# Mutating an antibody Fv against copper resistance protein C

The target is bacterial copper resistance protein C: MSILNIRSFWTKLSALVVLFVGMSCQQALAHAHLKDQTPAENTTIETAPQAITLSFSERIELGFSQVKLIGPEKSAVKTGKLALDPETKTQLILPVEGQLVAGKYRVDWSVLSVDGHKTKGVYSFTVR

The starting antibody, with VH and VL each numbered sequentially: VH: QITLKESGPTLVKPTQTLTLTCTFSGFSFSKDDVILSWIRQPPGKALEWLASILSDDDKPYNPSLKSRLTVTKDTSKNQVVLTMTNMDPVDTATYYCARRKQKDKIYWGQGTLVTVSS VL: DIQMTQSPSSLSTSVGDRVTITCRASQDIEDYLAWYQQKPGKAPKLLIYDADKLQSGVASRFSGSGSGTDFTFTISSLQPEDVATYFCQQGGSQPMTFGQGTKLEIK

The structures and binding changes described here are all predictions, not measurements.

Design 1. VH Lys103Tyr replaces a lysine in CDR-H3 that rests against target Glu61. The mutation is predicted to be unfavorable for binding, so the starting antibody remains the working design. The variant cannot be placed reliably on the target, leaving no contacts to explain the loss.

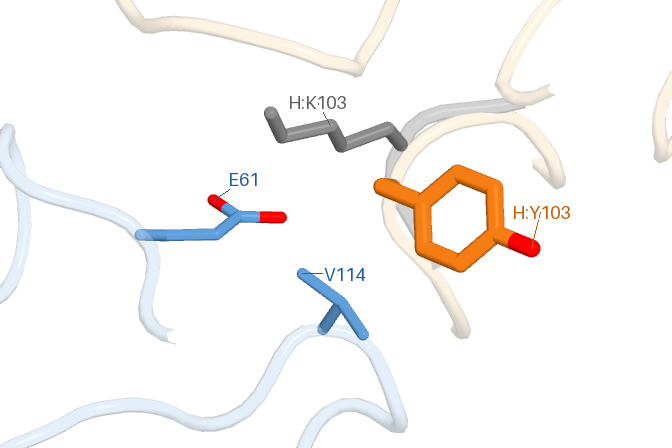
VH Lys103Tyr near target Glu61 and Val114, with the old side chain gray, the new one orange and target residues blue. Dashes in these pictures mark polar contacts in a single prediction; the discussion ignores those that don't recur across predictions.

Design 2. VH Lys103Tyr returns with VL Gly92Tyr and Gln94Leu in CDR-L3. VL Gly92 grazes target Leu62, while VL Gln94 lies against target Gly63 and hydrogen-bonds to its backbone. According to the model, the trio likely enhances binding greatly, and it becomes the working design. VL Tyr92 packs against target Leu62 and forms a backbone-to-backbone hydrogen bond with Gly63. VL Leu94 covers target Gly63 and Phe64, and VH Tyr103 meets target Glu61. Burying this hydrophobic loop probably helps. Since VH Lys103Tyr alone fares worse, the VL pair seems important, though their shares are unknown.

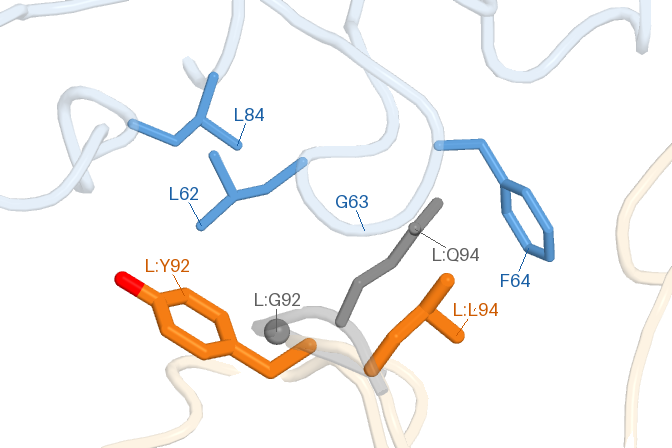
VL Gln94Leu and Gly92Tyr beside target Leu62, Gly63, Phe64 and Leu84.

Design 3. VH Gln102Tyr is paired with VL Tyr32Gln in CDR-L1. VH Gln102 touches target Asp115 and hydrogen-bonds to its backbone; VL Tyr32 bonds to the backbone of target Ile60 and leans on Leu84 and Lys89. The prediction places the pair below the working design, which stays. VH Tyr102 keeps the old contacts, but VL Gln32 only brushes target Lys89, and VL Asp31 loses a salt bridge to target Arg59. Reduced packing at VL 32 is a plausible cause.

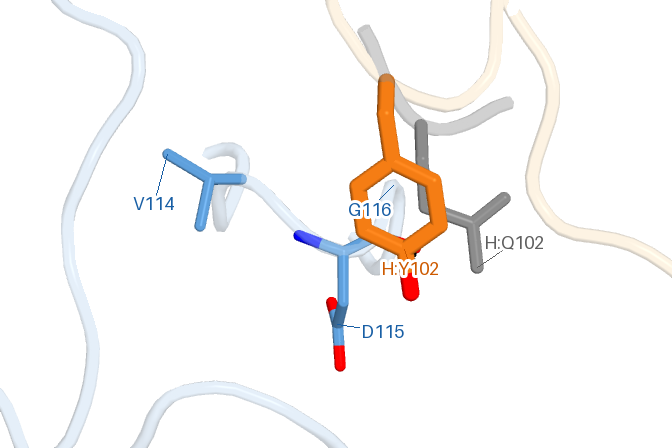
VH Gln102Tyr beside target Val114, Asp115 and Gly116.

Design 4. VH Ser52Asp changes a CDR-H2 serine at the edge of target Phe64, and VL Tyr32Val shortens the residue contacting target Ile60, Leu84 and Lys89. With both in place, the target is predicted to be engaged far worse, and they are dropped. No dependable structure emerges. A charge beside a phenyl ring could be costly, as could the smaller valine, but both explanations are guesses.

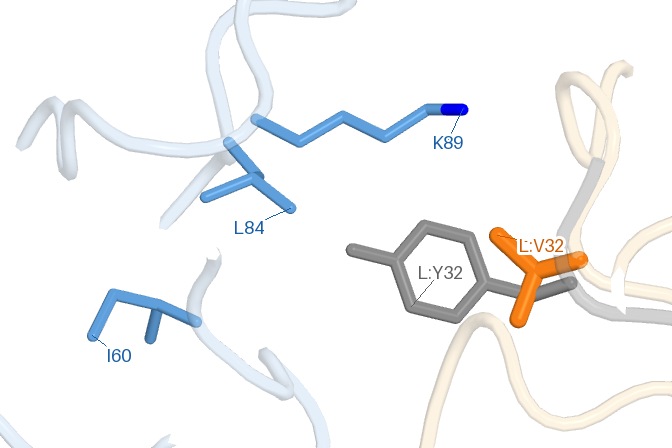
VL Tyr32Val laid onto the earlier design's pose, near target Ile60, Leu84 and Lys89.

Design 5. VH Asp58Thr joins VL Glu30Asp and Tyr92Thr. VH Asp58 hydrogen-bonds to target Gln66 and pairs with Lys118, VL Glu30 lies against target Pro86 and Lys89, and VL Tyr92 holds target Leu62 and Gly63. Introduced into the working design, these mutations produce a large computed loss in binding and are discarded. The pose is too uncertain to show why, although losing the ring at VL 92 is a reasonable suspect.

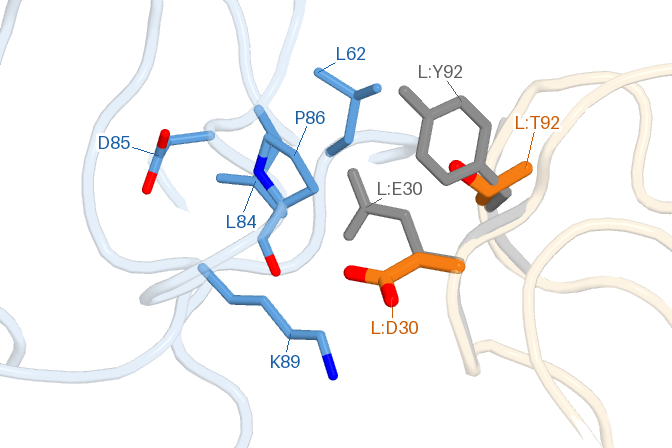
VL Tyr92Thr and Glu30Asp laid onto the earlier design's pose, near target Leu62, Leu84, Pro86 and Lys89.

Design 6. VH Lys101Thr alters a residue skimming target Asp115 through His117, and VL Asp50Lys reverses a CDR-L2 charge paired with target Arg59. Predicted binding is down against the working design, so neither is kept. VH Thr101 makes no lasting contact, and VL Lys50 puts a positive charge beside the arginine. Trading attraction for repulsion probably outweighs the new contacts between VH Tyr103 and target Val114.

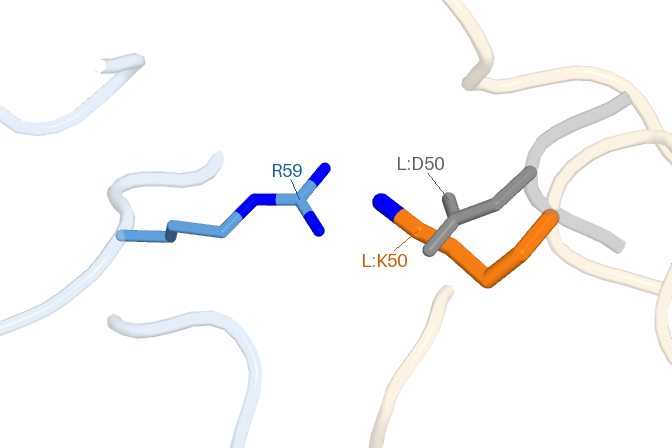
VL Asp50Lys beside target Arg59.

Design 7. VL Ser93Asn changes a serine in only marginal contact with target Gly63. The mutation is predicted to be favorable for binding and enters the working design. VL Asn93 reaches target Leu62, and neighboring VL Tyr92 gains contact with target Leu84. This lone mutation earns the credit, probably by fitting CDR-L3 more snugly against the leucines.

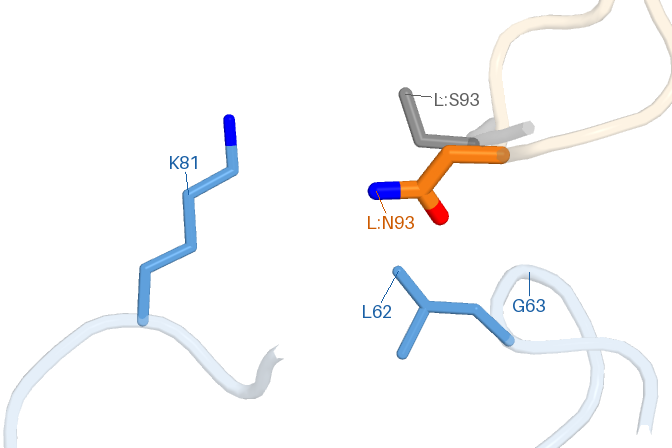
VL Ser93Asn near target Leu62, Gly63 and Lys81.

Design 8. VH Gln102Gly removes the side chain touching target Asp115, while VL Glu30Ile replaces the acid lying against target Pro86 and Lys89. The model suggests that the pair likely enhances binding, and both are carried forward. VL Ile30 keeps the same partners, VH Gly102 makes only faint contact, and VH Tyr103 now meets target Val114. Isoleucine may suit the proline's nonpolar ring, and glycine may let CDR-H3 settle closer; either could be responsible.

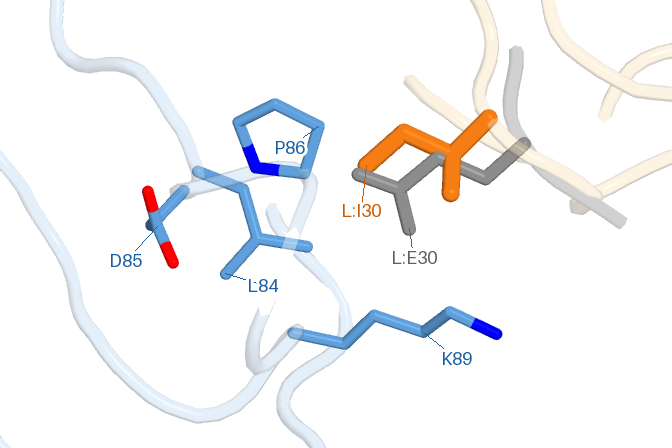
VL Glu30Ile near target Leu84, Asp85, Pro86 and Lys89.

Design 9. VH Asp58Asn neutralizes a partner of target Lys118, and VH Gly102Arg adds a long side chain where glycine skirts target Val114 through Gly116. The prediction puts the pair about level with the working design, which is retained. VH Arg102 rests on target Asp115, but the VH 58 salt bridge disappears, as does VH Tyr103's contact with target Val114. Gains and losses may cancel.

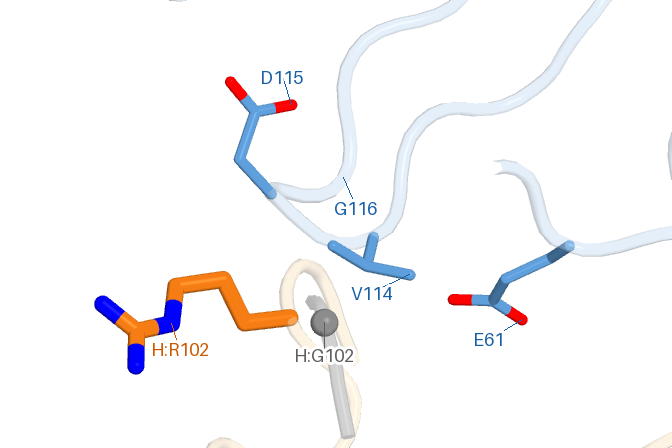
VH Gly102Arg near target Glu61, Val114, Asp115 and Gly116.

Design 10. VL Ile30Gln changes the residue on target Pro86 and Lys89, and VL Tyr92Gly removes the ring on target Leu62 and Leu84. With these in place, modelled engagement is far worse, and the working design stands. The antibody shifts: VL Gln30 hydrogen-bonds to the backbone of target Leu84, while VL Gly92 scarcely reaches the target. The new polar contact apparently cannot make up for uncovering the leucines.

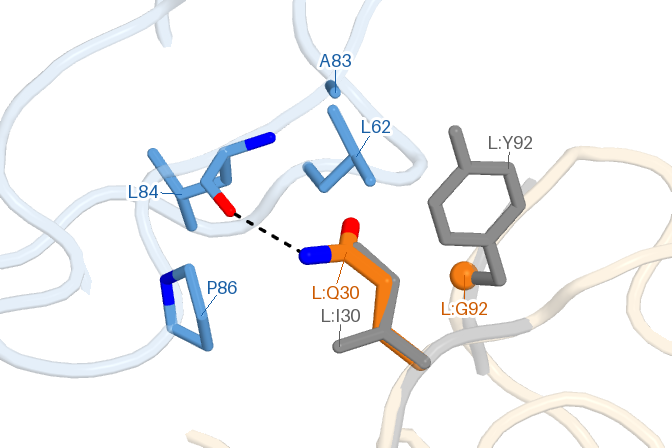
VL Ile30Gln and Tyr92Gly near target Leu62, Ala83, Leu84 and Pro86, with the old binder laid onto the new pose.

Design 11. VL Tyr32Phe removes the hydroxyl bonded to the backbone of target Ile60, and VL Leu94Gln replaces the leucine covering target Gly63 and Phe64. Together they produce a predicted loss in binding and are set aside. VL Phe32 contacts target Leu84 and Lys89 without that hydrogen bond. VL Gln94 regains its bond to target Gly63 but leaves Phe64. The lost hydrophobic contact may matter, though the mutations' effects cannot be separated.

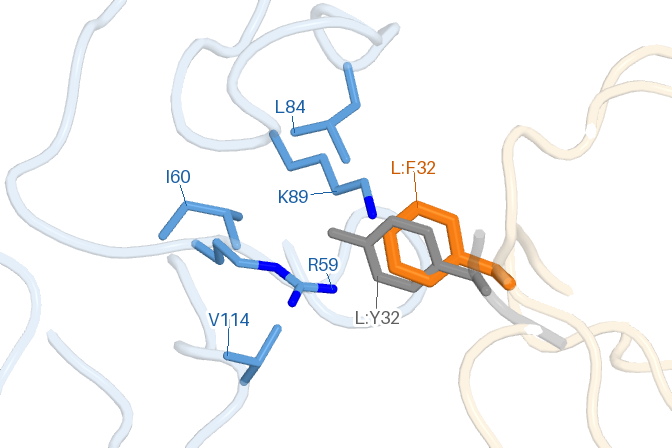
VL Tyr32Phe among target Arg59, Ile60, Leu84, Lys89 and Val114.

Design 12. VL Ile30Gln and Tyr92Gly are tried with VL Asn93Ser, changing residues that together cover target Leu62, Leu84, Pro86 and Lys89. Computed binding is sharply down, and none is kept. The pose shifts again, and VL Gln30 again bonds to target Leu84's backbone, while VL Gly92 and Ser93 make only glancing contact. As in design 10, lost CDR-L3 packing is the likely problem.

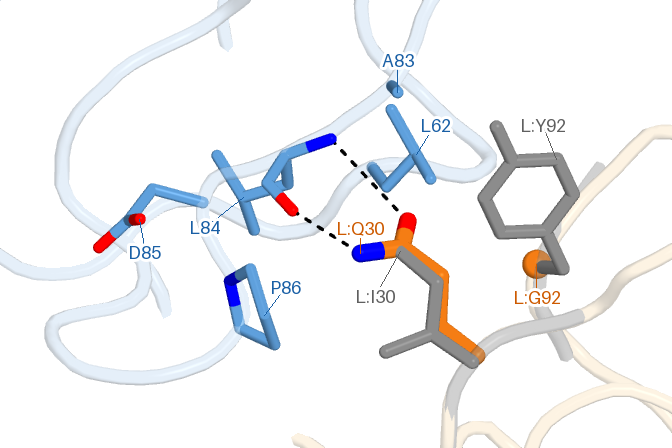
VL Ile30Gln and Tyr92Gly near target Leu62 and Ala83 through Pro86, with the old binder laid onto the new pose.

Design 13. VH Lys105Arg changes a CDR-H3 residue with no persistent target contact, and VL Tyr32Ile replaces the tyrosine contacting target Ile60 and Leu84. The pair is predicted to be highly favorable for binding and joins the working design. VL Ile32 lies against target Lys89, while VH Arg105 still has no stable partner. The pose shifts, bringing VH Asp33, Leu54 and Lys101 against target Gly116, Leu112 and Asp115, respectively. This reseating may explain the gain, but the contacts do not reveal which mutation drives it. The hydrogen bond to target Ile60 is evidently dispensable here.

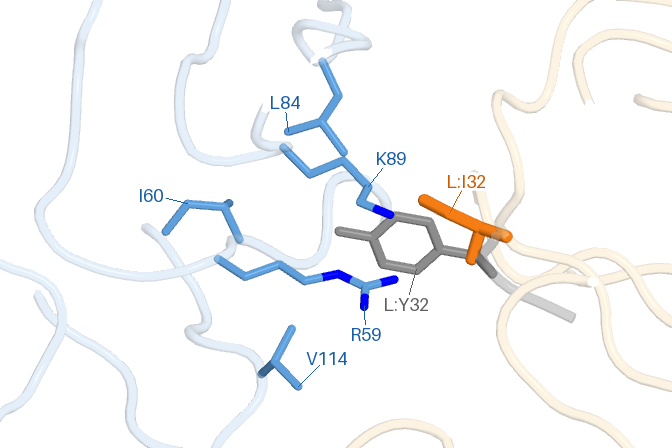
VL Tyr32Ile among target Arg59, Ile60, Leu84, Lys89 and Val114.

Design 14. VH Asp33Arg in CDR-H1 accompanies VL Asp31Asn and Asn93Asp. VH Asp33 touches target Gly116 and hydrogen-bonds to His117, VL Asp31 pairs with target Lys89, and VL Asn93 rests on target Leu62. From what the model says, the set likely has little effect on binding, so the working design is unchanged. VH Arg33 preserves the old contacts. VL Asn31 trades its salt bridge for a hydrogen bond, while VL Asp93 adds a bridge to target Lys81, perhaps an even exchange.

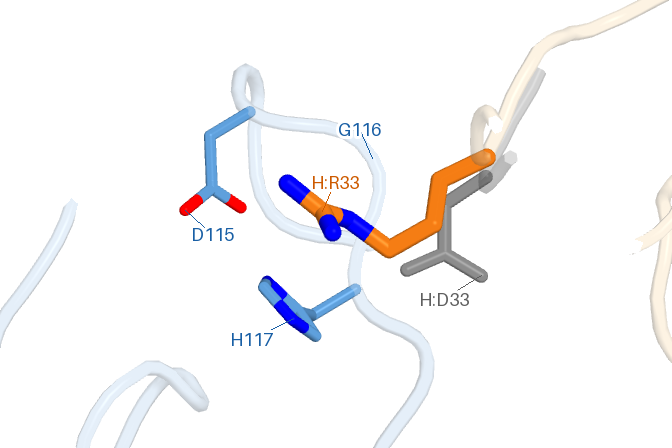
VH Asp33Arg beside target Asp115, Gly116 and His117.

Design 15. VH Asp58Gly and VL Asp50Asn remove acids paired with target Lys118 and Arg59, respectively. The calculation ranks them below the working design, and they are dropped. Neither salt bridge survives, and VH Tyr103 also loses contact with target Arg59. Because design 9 tolerates a neutral VH 58, the loss around Arg59 is the stronger suspect, although glycine could also loosen CDR-H2.

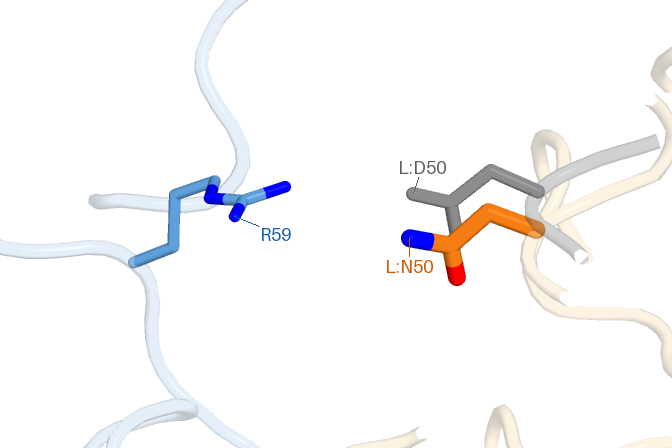
VL Asp50Asn beside target Arg59.

Design 16. VH Ile35Phe and Ser52Trp come with VL Ile32Asp. VH Ile35 sits against target Phe64 and Leu112, VH Ser52 grazes target Phe64, and VL Ile32 contacts target Lys89. With all three in place, the target is expected to be engaged far worse, and the set is rejected. Both new rings reach target Phe64, but VL Asp32 loses steady contact, VH Asp33 approaches the like-charged target Asp115, and VH Asp56 loses its bridge to target Lys118. Crowding by the rings and lost packing at VL 32 may both contribute.

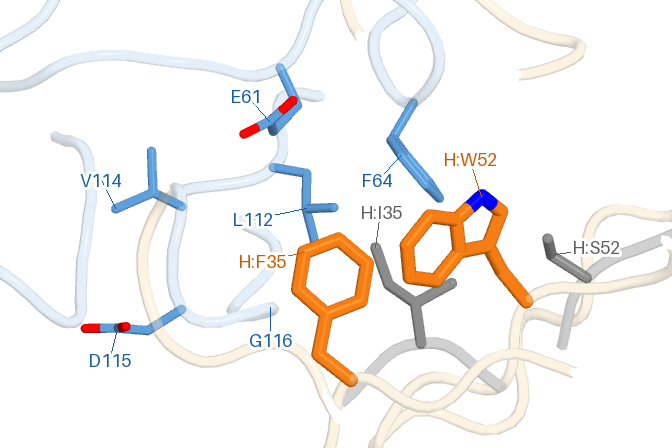
VH Ile35Phe and Ser52Trp near target Glu61, Phe64, Leu112 and Val114 through Gly116.

The best overall is design 13, predicted to bind far better than the start. It carries VH Gln102Gly, Lys103Tyr and Lys105Arg, along with VL Glu30Ile, Tyr32Ile, Gly92Tyr, Ser93Asn and Gln94Leu.

Its sequence is: VH: QITLKESGPTLVKPTQTLTLTCTFSGFSFSKDDVILSWIRQPPGKALEWLASILSDDDKPYNPSLKSRLTVTKDTSKNQVVLTMTNMDPVDTATYYCARRKGYDRIYWGQGTLVTVSS VL: DIQMTQSPSSLSTSVGDRVTITCRASQDIIDILAWYQQKPGKAPKLLIYDADKLQSGVASRFSGSGSGTDFTFTISSLQPEDVATYFCQQGYNLPMTFGQGTKLEIK

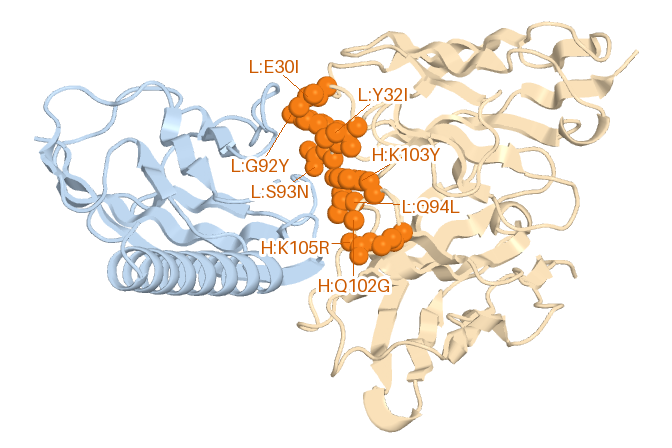
The final complex, with the target pale blue, the binder pale orange and side chains that differ from the start as orange spheres.

The predictions favor a binder that covers the target's exposed hydrophobic residues. In CDR-L3, that means an aromatic tyrosine at VL 92 over target Leu62 and Leu84, asparagine at VL 93 beside it, and a nonpolar leucine at VL 94 over target Gly63 and Phe64. VH Ile35 and Leu54 cover target Phe64 and Leu112. The best combination also has isoleucines at VL 30 and 32 around target Lys89, and a small VH Gly102 next to VH Tyr103, which spans target Arg59, Glu61 and Val114. Of these mutations, only VL Ser93Asn shows a predicted benefit on its own.

Around this core, the favored design sets acids against the target's basic residues: VL Asp50 with Arg59, VL Asp31 with Lys89, and VH Asp56 and Asp58 with Lys118. The acid at VL 50 has the best support, while those at VL 31 and VH 58 can be neutralized in some combinations. With the caveat that these changes come in groups, the predictions argue against shrinking VL 92, removing or reversing the charge at VL 50, putting glutamine at VL 94 or glutamine or aspartate at VL 32, and adding charge or large rings around VH 52.